The target is a Uma2 family endonuclease from Chloroflexota.

Target sequence: MSEGLENRERDLEKKRKDYAEGGIPEYWIIDPQEQKITVLKLEGVAYAVHGEFAPGVSASSALLNGFSVDVEAVFAAAKQ

Starting antibody Fv: VH: QVQLQQWGAGLLKPSETLSLTCAVYGVSFRGYIWYWIRQPPGKGLEWIGEIIHSGSTNYNPSLKSRVTISVDTSKNQFSLKLSSVTAADTAVYYCARNLLFLIIIGLDGLSIWGQGTMVTVSS VL: DIQMTQSPSSLSASVGDRVTITCRASQSVFFLLNWYQQKPGKAPKLLIYAASSLESGVPSRFSGSGSGTDFTLTISSLQPEDFATYYCQQGYDDSLTFGQGTKLEIK

Structure prediction before any mutation:
């Protein structure tokens, strides 16, 4: 049971590090179990959390002005 | 302005290694994801893999045992090697780059493409 | 792995027609769906990203809609240069998977 969670956390940490080393400016993580969207912004050599967005608000880009998604709609559509 | 130019040998015998290079002009290699995609004649598109500036790669599981993608940041180039080719590897091979800096688990689309290289593996 | 199925596989239409092409994912890809146009002998061209966002320089007659598993590309008034093959593509699960394509032909 905890093995799957530890593997997921290890995979996310690796991607976060790899993307930061590759200079990727913004990175979005969609988590269906937690029903949240995490937006990370590259600051220097590491990611800072721009926001964690749950149903009831819109997830916004830190870098692309005007781009956002309705979190409730995103996760409601997944139940189609 | 931004341009991808690709080259490599277009005719191979079975068991040889396919080797293609993609040169990047007009944009920094850092900050984007760089892809190899192929298309067998008359068929659809197949993702081969991707690489970022740090050298980190992600490969199509069906090809992973035979694929190597590498980067030469000093030349602003990245390459594809596909070992042990067969006739099934005959395809047009494309290099490509993602759209912008907005990465949603690899989703902002492939906006810049190389011209394509036809690779034929003789039977 | 996530499989993408396009419908129809081909269709014939006339200039001025409204055309719809659908794409279905085997599991939810949320809004992480892109559309491409490809003409013979050319590389694919990105039309729509993130389900409904129009790529720069793409005519406004193209639009995308849908989320989850069902997505639609619409051409509101078909032009002669729109005859091509269209592909959807998902990137949710770290693997890029393309639909099999929809060939749009002149009637």
């Amino acid at each position: 049971m905890s093995e799957g969670l530890e593997n997921r956390e290890r995979d996310l940490e690796k991607k976060r590090k790899d993307y930061a080393e590759g200079g990727i400016p913004e990175y979005w993580i969609i988590d269906p179990q937690e029903q949240k969207i995490t937006v990370l912004k590259l600051e220097g050599v590491a990611y800072a959390v721009h926001g964690e967005f749950a149903p009831g608000v819109s997830a916004s880009s830190a870098l692309l002005n005007g781009f956002s998604v309705d979190v409730e709609a995103v996760f409601a559509a997944a139940k189609q | 302005q931004v341009q991808l130019q690709q080259w490599g040998a277009g005719l191979l015998k079975p068991s040889e290694t396919l080797s293609l290079t993609c040169a990047v002009y007009g944009v920094s290699f850092r900050g984007y994801i760089w892809y190899w995609i192929r298309q067998p004649p008359g068929k659809g598109l197949e993702w081969i893999g991707e690489i970022i500036h740090s050298g980190s790669t992600n490969y199509n599981p069906s090809l992973k045992s035979r694929v190597t993608i590498s980067v030469d940041t000093s030349k602003n180039q990245f390459s594809l090697k596909l070992s042990s080719v067969t006739a099934a590897d005959t395809a047009v091979y494309y290099c490509a780059r993602n759209l912008l800096f907005l990465i949603i688990i690899g989703l902002d689309g492939l906006s810049i493409w190389g011209q394509g290289t036809m690779v034929t593996v003789s039977s | 792995d996530i499989q993408m199925t396009q419908s129809p596989s081909s269709l014939s239409a006339s200039v001025g027609d409204r055309v719809t092409i659908t794409c279905r994912a085997s599991q939810s890809v949320f809004f992480l769906l892109n559309w491409y146009q490809q003409k013979p002998g050319k590389a694919p061209k990105l039309l729509i990203y993130a389900a409904s966002s129009l790529e720069s320089g793409v005519p406004s007659r193209f639009s995308g809609s849908g989320s989850g598993t069902d997505f639609t590309l619409t051409i509101s008034s078909l032009q002669p240069e729109d005859f091509a093959t269209y592909y959807c593509q998902q990137g949710y699960d770290d693997s890029l998977t393309f639909g099999q394509g929809t060939k749009l032909e002149i009637k």

All structures and effects described here are computed, not measured, and come from assessing the interface of predicted complexes.

## Mutant 1

The edits are G to S at position H:31 and L to F at position H:102 (H: and L: mark the binder's heavy and light chains, each numbered sequentially; target residues have no prefix). Predicted affinity is essentially unchanged. H:S31 keeps the backbone hydrogen bond with G22 and adds a bond to the backbone of G23. In CDR-H3, H:F102 retains L64 but trades E26 and W28 for F67, while H:H53 loses its packing against G22. Gains and losses may cancel, and the starting sequence remains the working design.

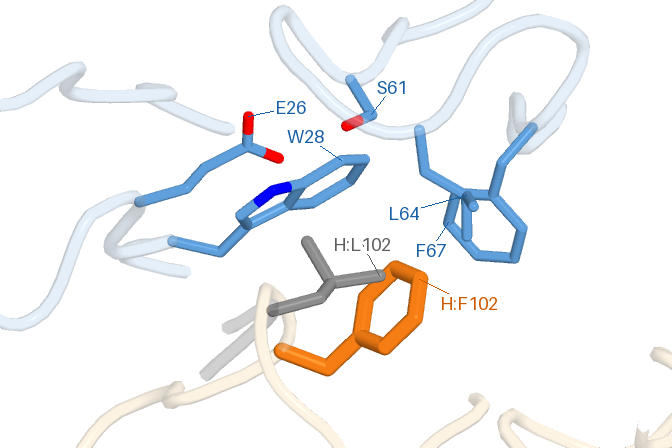
L to F at position H:102 near E26, W28, L64 and F67, with the old side chain in gray, the new one in orange and target residues in blue. The close-ups each come from a single predicted structure, whose polar contacts are dashed; some don't hold up in repeat predictions, and the text doesn't count them.

## Mutant 2

Combining F to L at position H:101 with I to R at position H:103 has a strongly negative predicted effect. The original residues lie against P25 and I24, respectively, and between them form backbone hydrogen bonds with the target strand at E26 and W28. The mutant cannot be placed reliably on the target, so its contacts are unknown. A charged arginine may be a poor substitute in this hydrophobic setting. Neither edit is kept.

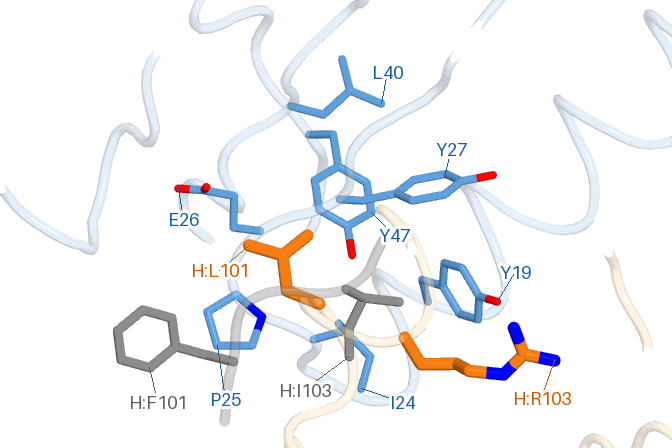
F to L at position H:101 and I to R at position H:103, overlaid on the earlier design's pose near I24, P25 and E26.

## Mutant 3

With I to T at position H:104 and D to G at position H:108, predicted affinity increases. H:I104 rests on W28 and I30, whereas the smaller, more polar threonine sits against Y27 and W28. H:108 has no stable target contact in either form, so any contribution probably comes through loop shape or charge. Both edits enter the working design, their separate effects unresolved.

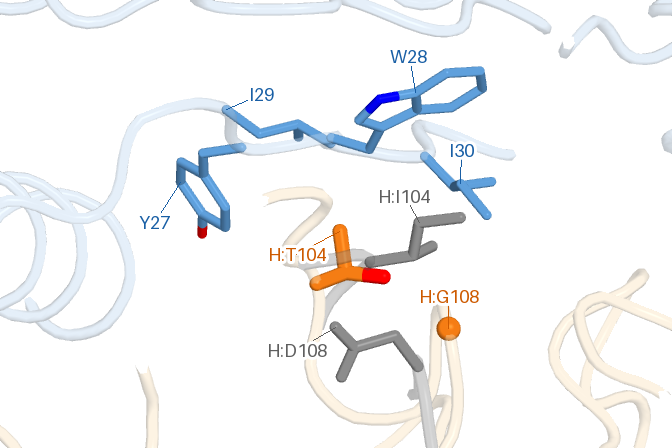
I to T at position H:104 and D to G at position H:108, with Y27, W28 and I30.

## Mutant 4

H to A at position H:53 accompanies L to G at position H:100, and the predicted effect is positive. H:53 only grazes G22 before and after, and H:100 gives up a marginal contact with L64. Packing is also lost between H:I103 and I24 and between H:T104 and W28, so the contacts do not explain the gain. Both edits are carried forward.

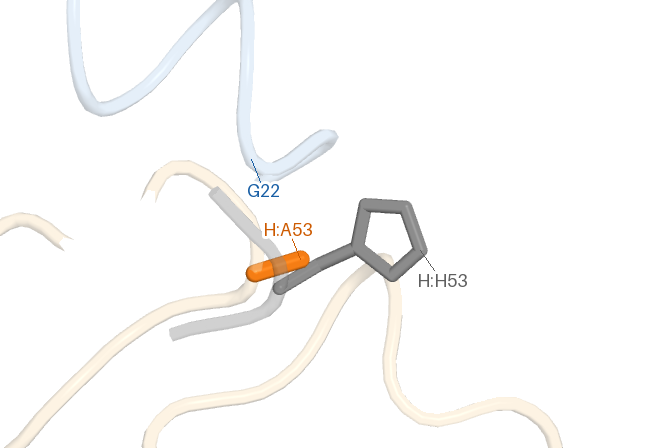
H to A at position H:53, beside G22.

## Mutant 5

The edits R to L at position H:30 and Y to M at position L:92 decrease predicted affinity. In the working design, H:R30 lies against G23 and hydrogen bonds to the backbone of A20. Leucine contacts G22 and G23 without that bond, and L:M92 loses the tyrosine's faint contact with I30 and P32. Arginine may better suit the exposed carbonyls at the end of this target helix. The pair is discarded.

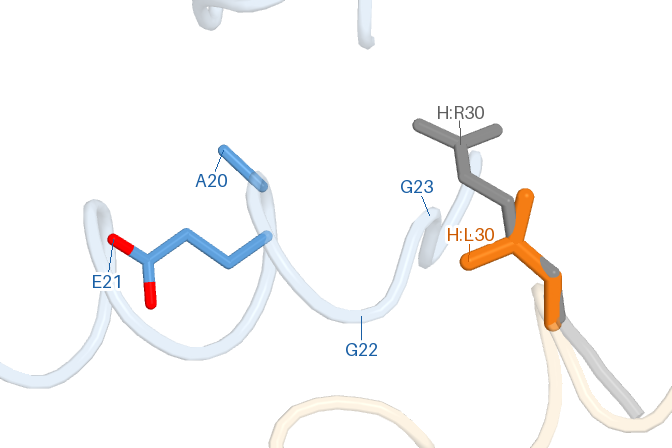
R to L at position H:30, with A20, E21, G22 and G23.

## Mutant 6

For L to G at position H:107 with F to K at position L:31, the predicted effect is negative. H:107 loses its contact with W28. L:F31 covers a hydrophobic patch formed by W28, I30, V69 and V74, while lysine only brushes the two valines. Replacing an aromatic ring with a charged chain on this surface is a plausible cost. The working design is unchanged.

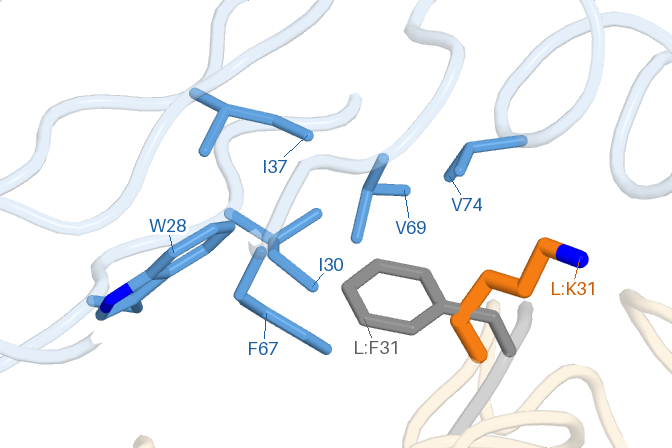
F to K at position L:31, with W28, I30, V69 and V74.

## Mutant 7

After G to Y at position H:31 and T to E at position H:104, predicted affinity decreases sharply. H:Y31 leans on G23 but lacks the glycine's backbone hydrogen bond with G22. H:104, which contacts I24 in the working design, meets Y27 as glutamate. The missing bond and the cost of partly burying a carboxylate could both contribute, and neither edit is retained.

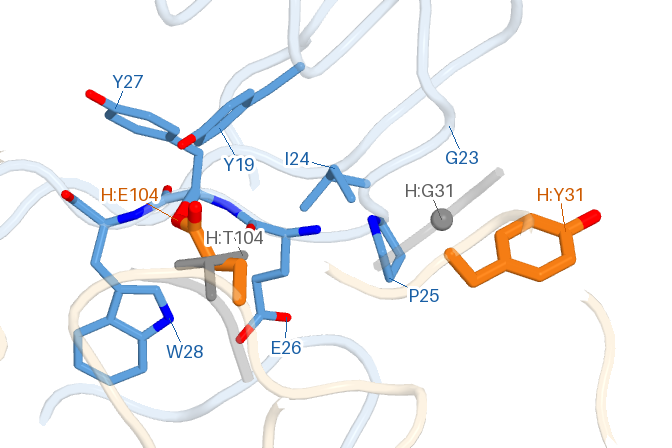
T to E at position H:104 and G to Y at position H:31, with G23, I24 and Y27.

## Mutant 8

This mutant carries G to R at position H:31 and F to M at position L:31. The predicted effect is negative. H:R31 preserves the bond with G22 and reaches P25, L:M31 touches the same residues as phenylalanine, and H:F101 loses contact with L63. These changes offer no clear explanation, although flexible methionine may cover the hydrophobic patch less well than a flat ring. The edits are dropped.

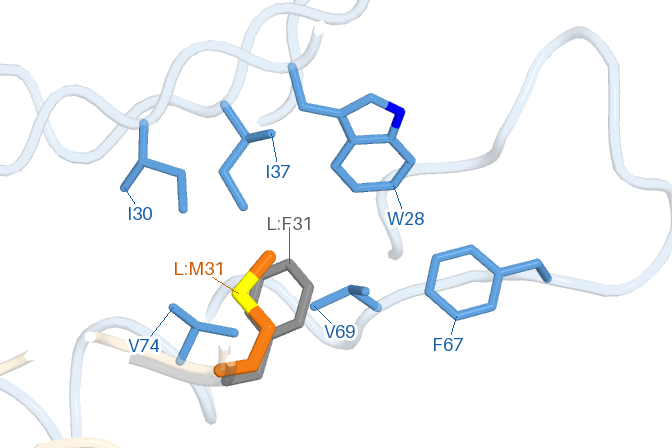
F to M at position L:31, among W28, I30, V69 and V74.

## Mutant 9

When G to Y at position H:31 is paired with S to K at position H:56, predicted affinity decreases. Tyrosine again replaces the backbone bond to G22 with packing against G23. H:K56 forms a salt bridge with D18 in place of serine's hydrogen bond, and H:I33 gains Y19, but H:I52 and H:S54 lose their respective contacts with D18 and E21. The new interactions apparently do not offset the losses, and the working design stands.

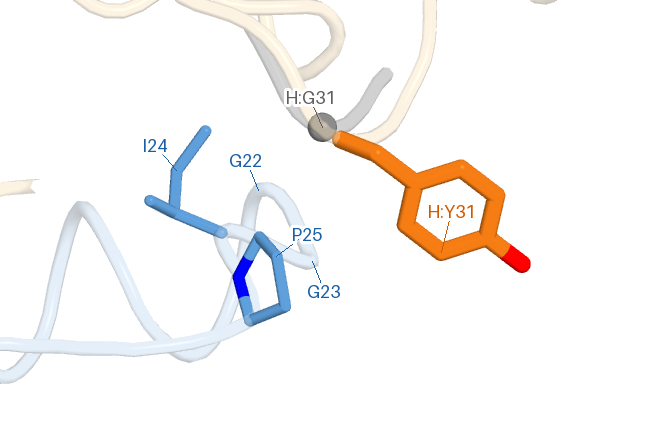
G to Y at position H:31, with G22, G23, I24 and P25.

## Mutant 10

Four edits come together: F to L at position H:29, L to G at position H:107, G to A at position H:109 and S to N at position L:53. Predicted affinity increases. L:N53 settles against F67, which serine scarcely reached. H:107 leaves W28 and lightly touches Y19, while H:29 and H:109 have no persistent target contact before or after.

Elsewhere, H:L102 gains W28, and H:I33 and H:I103 both gain Y19, suggesting that the heavy-chain loops adjust their fit. No single edit can be credited, particularly as the same H:107 edit was part of the unfavorable mutant 6. All four join the working design.

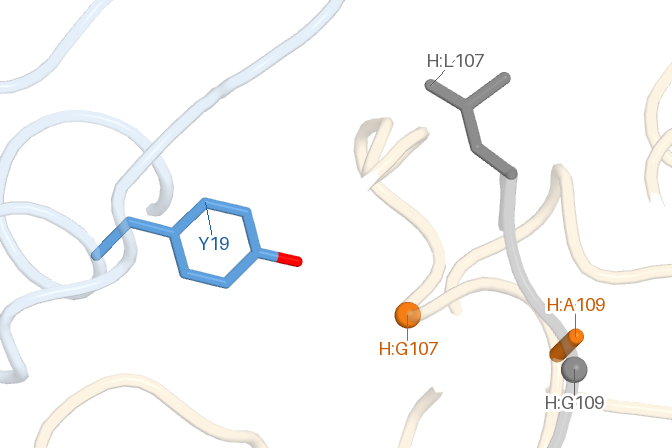
L to G at position H:107 and G to A at position H:109 with Y19, the old binder superimposed on the new pose.

## Mutant 11

G to S at position H:106 and N to D at position L:53 together have a negative predicted effect. L:D53 keeps only a tenuous contact with F67, perhaps because a carboxylate is poorly suited to a nonpolar ring. H:106 loses its light touch on Y19, H:I103 loses both Y19 and its backbone bond with W28, and H:I105 moves from L12 to W28. H:T104 gains a bond to the W28 backbone and H:L102 gains L64, seemingly without compensating. Neither edit is adopted.

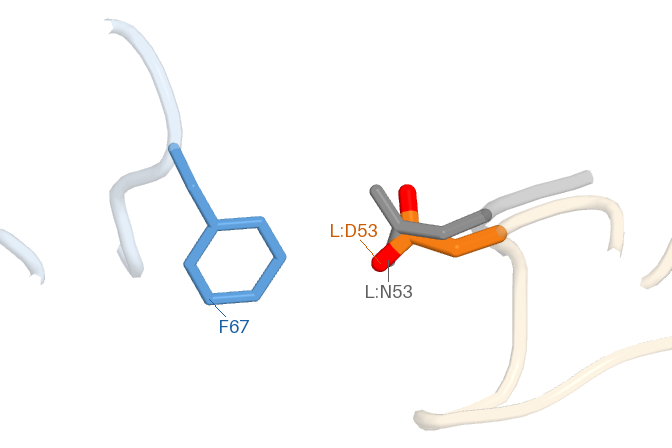
N to D at position L:53, beside F67.

## Mutant 12

In CDR-H2, I to S at position H:52 is combined with S to M at position H:54, giving a large decrease in predicted affinity. H:I52 packs against D18, whereas the short, polar serine makes no lasting target contact. H:M54 still meets E21, and H:I33 gains I24. Lost nonpolar bulk against the helix is a possible cause, though the contact changes are modest for so large an effect. The working design is kept.

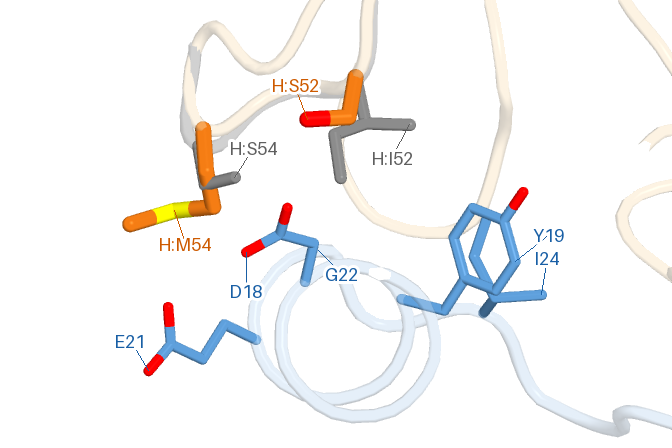
S to M at position H:54 and I to S at position H:52, with D18, Y19, E21 and I24.

## Mutant 13

With G to S at position H:100 and N to Q at position L:53, the predicted effect is about neutral. H:S100 skims P25 and L63 as glycine does, and L:Q53 maintains the packing against F67. Either uncharged amide appears to suit that ring. The edits are not carried forward.

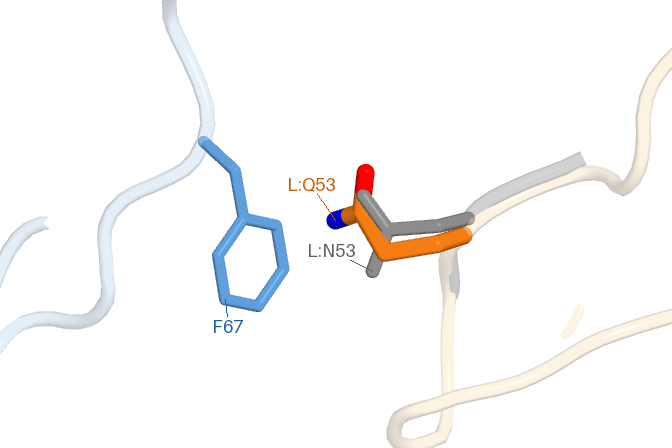
N to Q at position L:53, beside F67.

## Mutant 14

The CDR-L1 edits F to V at position L:30 and L to F at position L:32 decrease predicted affinity. L:F30 spans I30, P32, V74, F75 and A78, of which valine reaches only V74 and A78. L:F32 keeps the contact with I30, but neighboring L:F31 loses it. Reduced hydrophobic coverage probably outweighs a new hydrogen bond from L:S28 to the backbone of A77. Both edits are set aside.

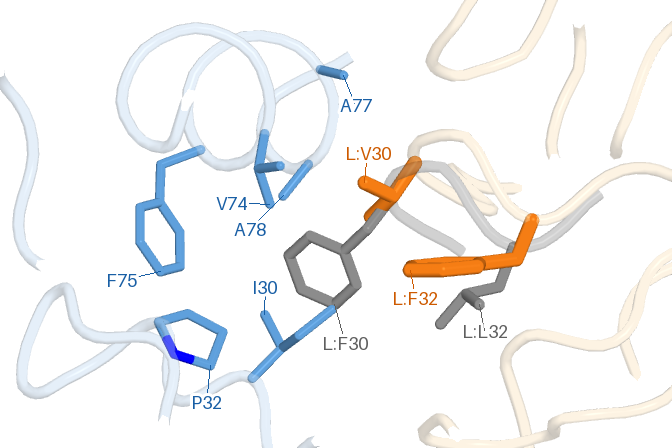
F to V at position L:30 and L to F at position L:32, with I30, P32, V74, F75 and A78.

## Mutant 15

The edits are Y to N at position H:32, G to P at position H:100, L to G at position H:102 and G to L at position H:107. Their predicted effect is negative. Without its side chain, H:102 loses W28 and F67 and merely grazes P25. H:100 and H:107 lose marginal contacts, H:32 still brushes I24, and H:I103 loses Y19 and its backbone bond with W28. Either the missing leucine or an altered loop shape could be responsible. None of the edits is kept.

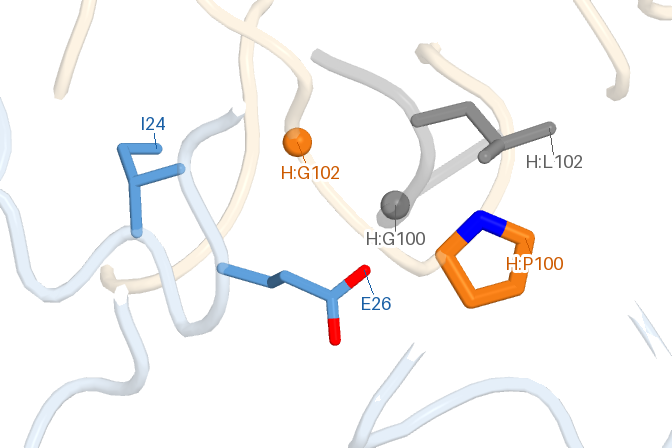
L to G at position H:102 and G to P at position H:100 near I24 and E26, the old binder superimposed on the new pose.

## Mutant 16

Following F to L at position H:101 and F to M at position L:30, predicted affinity decreases. L:M30 reaches all of the phenylalanine's partners, but H:101 shifts from L64 to P25. H:L102 also loses W28 and F67, and H:I103 exchanges Y19 for F67. This suggests a less favorable seating of CDR-H3, although a cost from methionine cannot be excluded. The working design remains as it was.

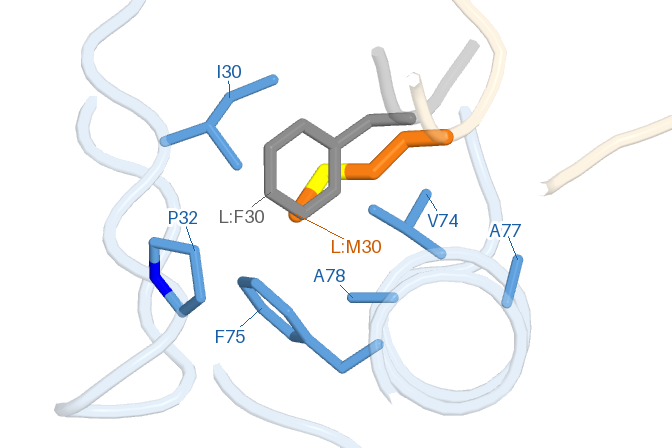
F to M at position L:30, with I30, P32, V74, F75 and A78.

## Mutant 17

Pairing F to Y at position L:30 with L to K at position L:32 has a negative predicted effect. Tyrosine preserves the ring's contacts, whereas L:K32 only skirts W28 and I30 in place of leucine's packing against I30. H:L102 moves from W28 to L64, H:I103 loses Y19 and its backbone bond with W28, and H:T104 gains Y27 and a bond to the W28 backbone. A charge beside the hydrophobic strand may unsettle both loops. The pair is not retained.

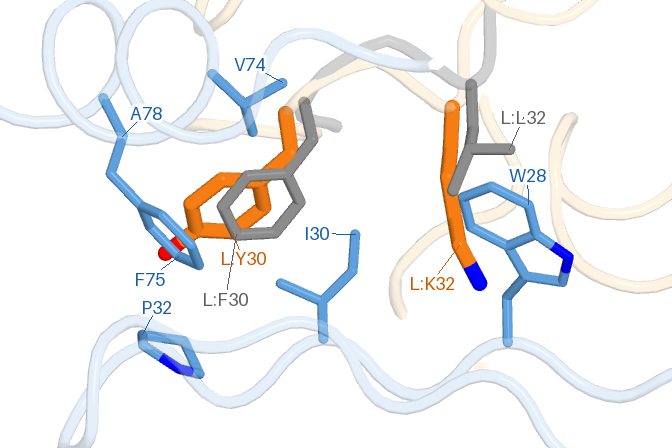
F to Y at position L:30 and L to K at position L:32, with W28, I30, P32, V74 and F75.

## Final design and target preferences

The best design combines the edits of mutants 3, 4 and 10. Its predicted affinity is far higher than that of the starting Fv, and its interface is modelled with confidence.

Final sequence: VH: QVQLQQWGAGLLKPSETLSLTCAVYGVSLRGYIWYWIRQPPGKGLEWIGEIIASGSTNYNPSLKSRVTISVDTSKNQFSLKLSSVTAADTAVYYCARNLGFLITIGGGALSIWGQGTMVTVSS VL: DIQMTQSPSSLSASVGDRVTITCRASQSVFFLLNWYQQKPGKAPKLLIYAASNLESGVPSRFSGSGSGTDFTLTISSLQPEDFATYYCQQGYDDSLTFGQGTKLEIK

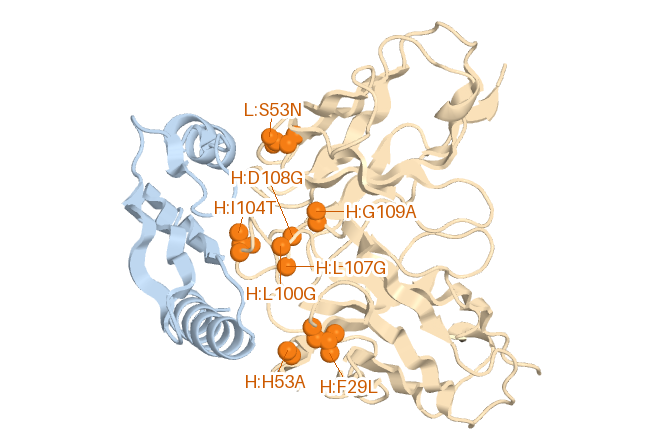
The final complex, with the target in pale blue, the binder in pale orange and side chains that differ from the start as orange spheres.

Because every mutant combines edits, preferences at single positions are inferences. On the light chain, the predictions favor aromatic rings at L:30 and L:31 and leucine at L:32, covering the hydrophobic surface around W28, I30, V69, V74 and F75. An uncharged amide at L:53 suits F67.

In CDR-H3, they favor hydrophobic side chains, with H:F101 on L64, H:L102 on W28 and F67, H:I103 on Y19 and I24, and H:I105 on D11, L12 and K15. Backbone hydrogen bonds tie H:I103 to W28, and H:T104 and H:I105 to Y19. Small, uncharged residues fit at H:100, H:104 and H:107 to H:109.

Along the target helix ending at G22, the favored arrangement has H:R30 and H:G31 bonding to the backbone, nonpolar H:I52 and hydrogen-bonding H:S56 at D18, and H:E50 in a salt bridge with K15.

The predictions disfavor combinations that introduce charge at H:103, H:104, L:31, L:32 or L:53, put a bulky residue at H:31, or shrink the hydrophobic side chains at H:52, H:101, H:102 or L:30.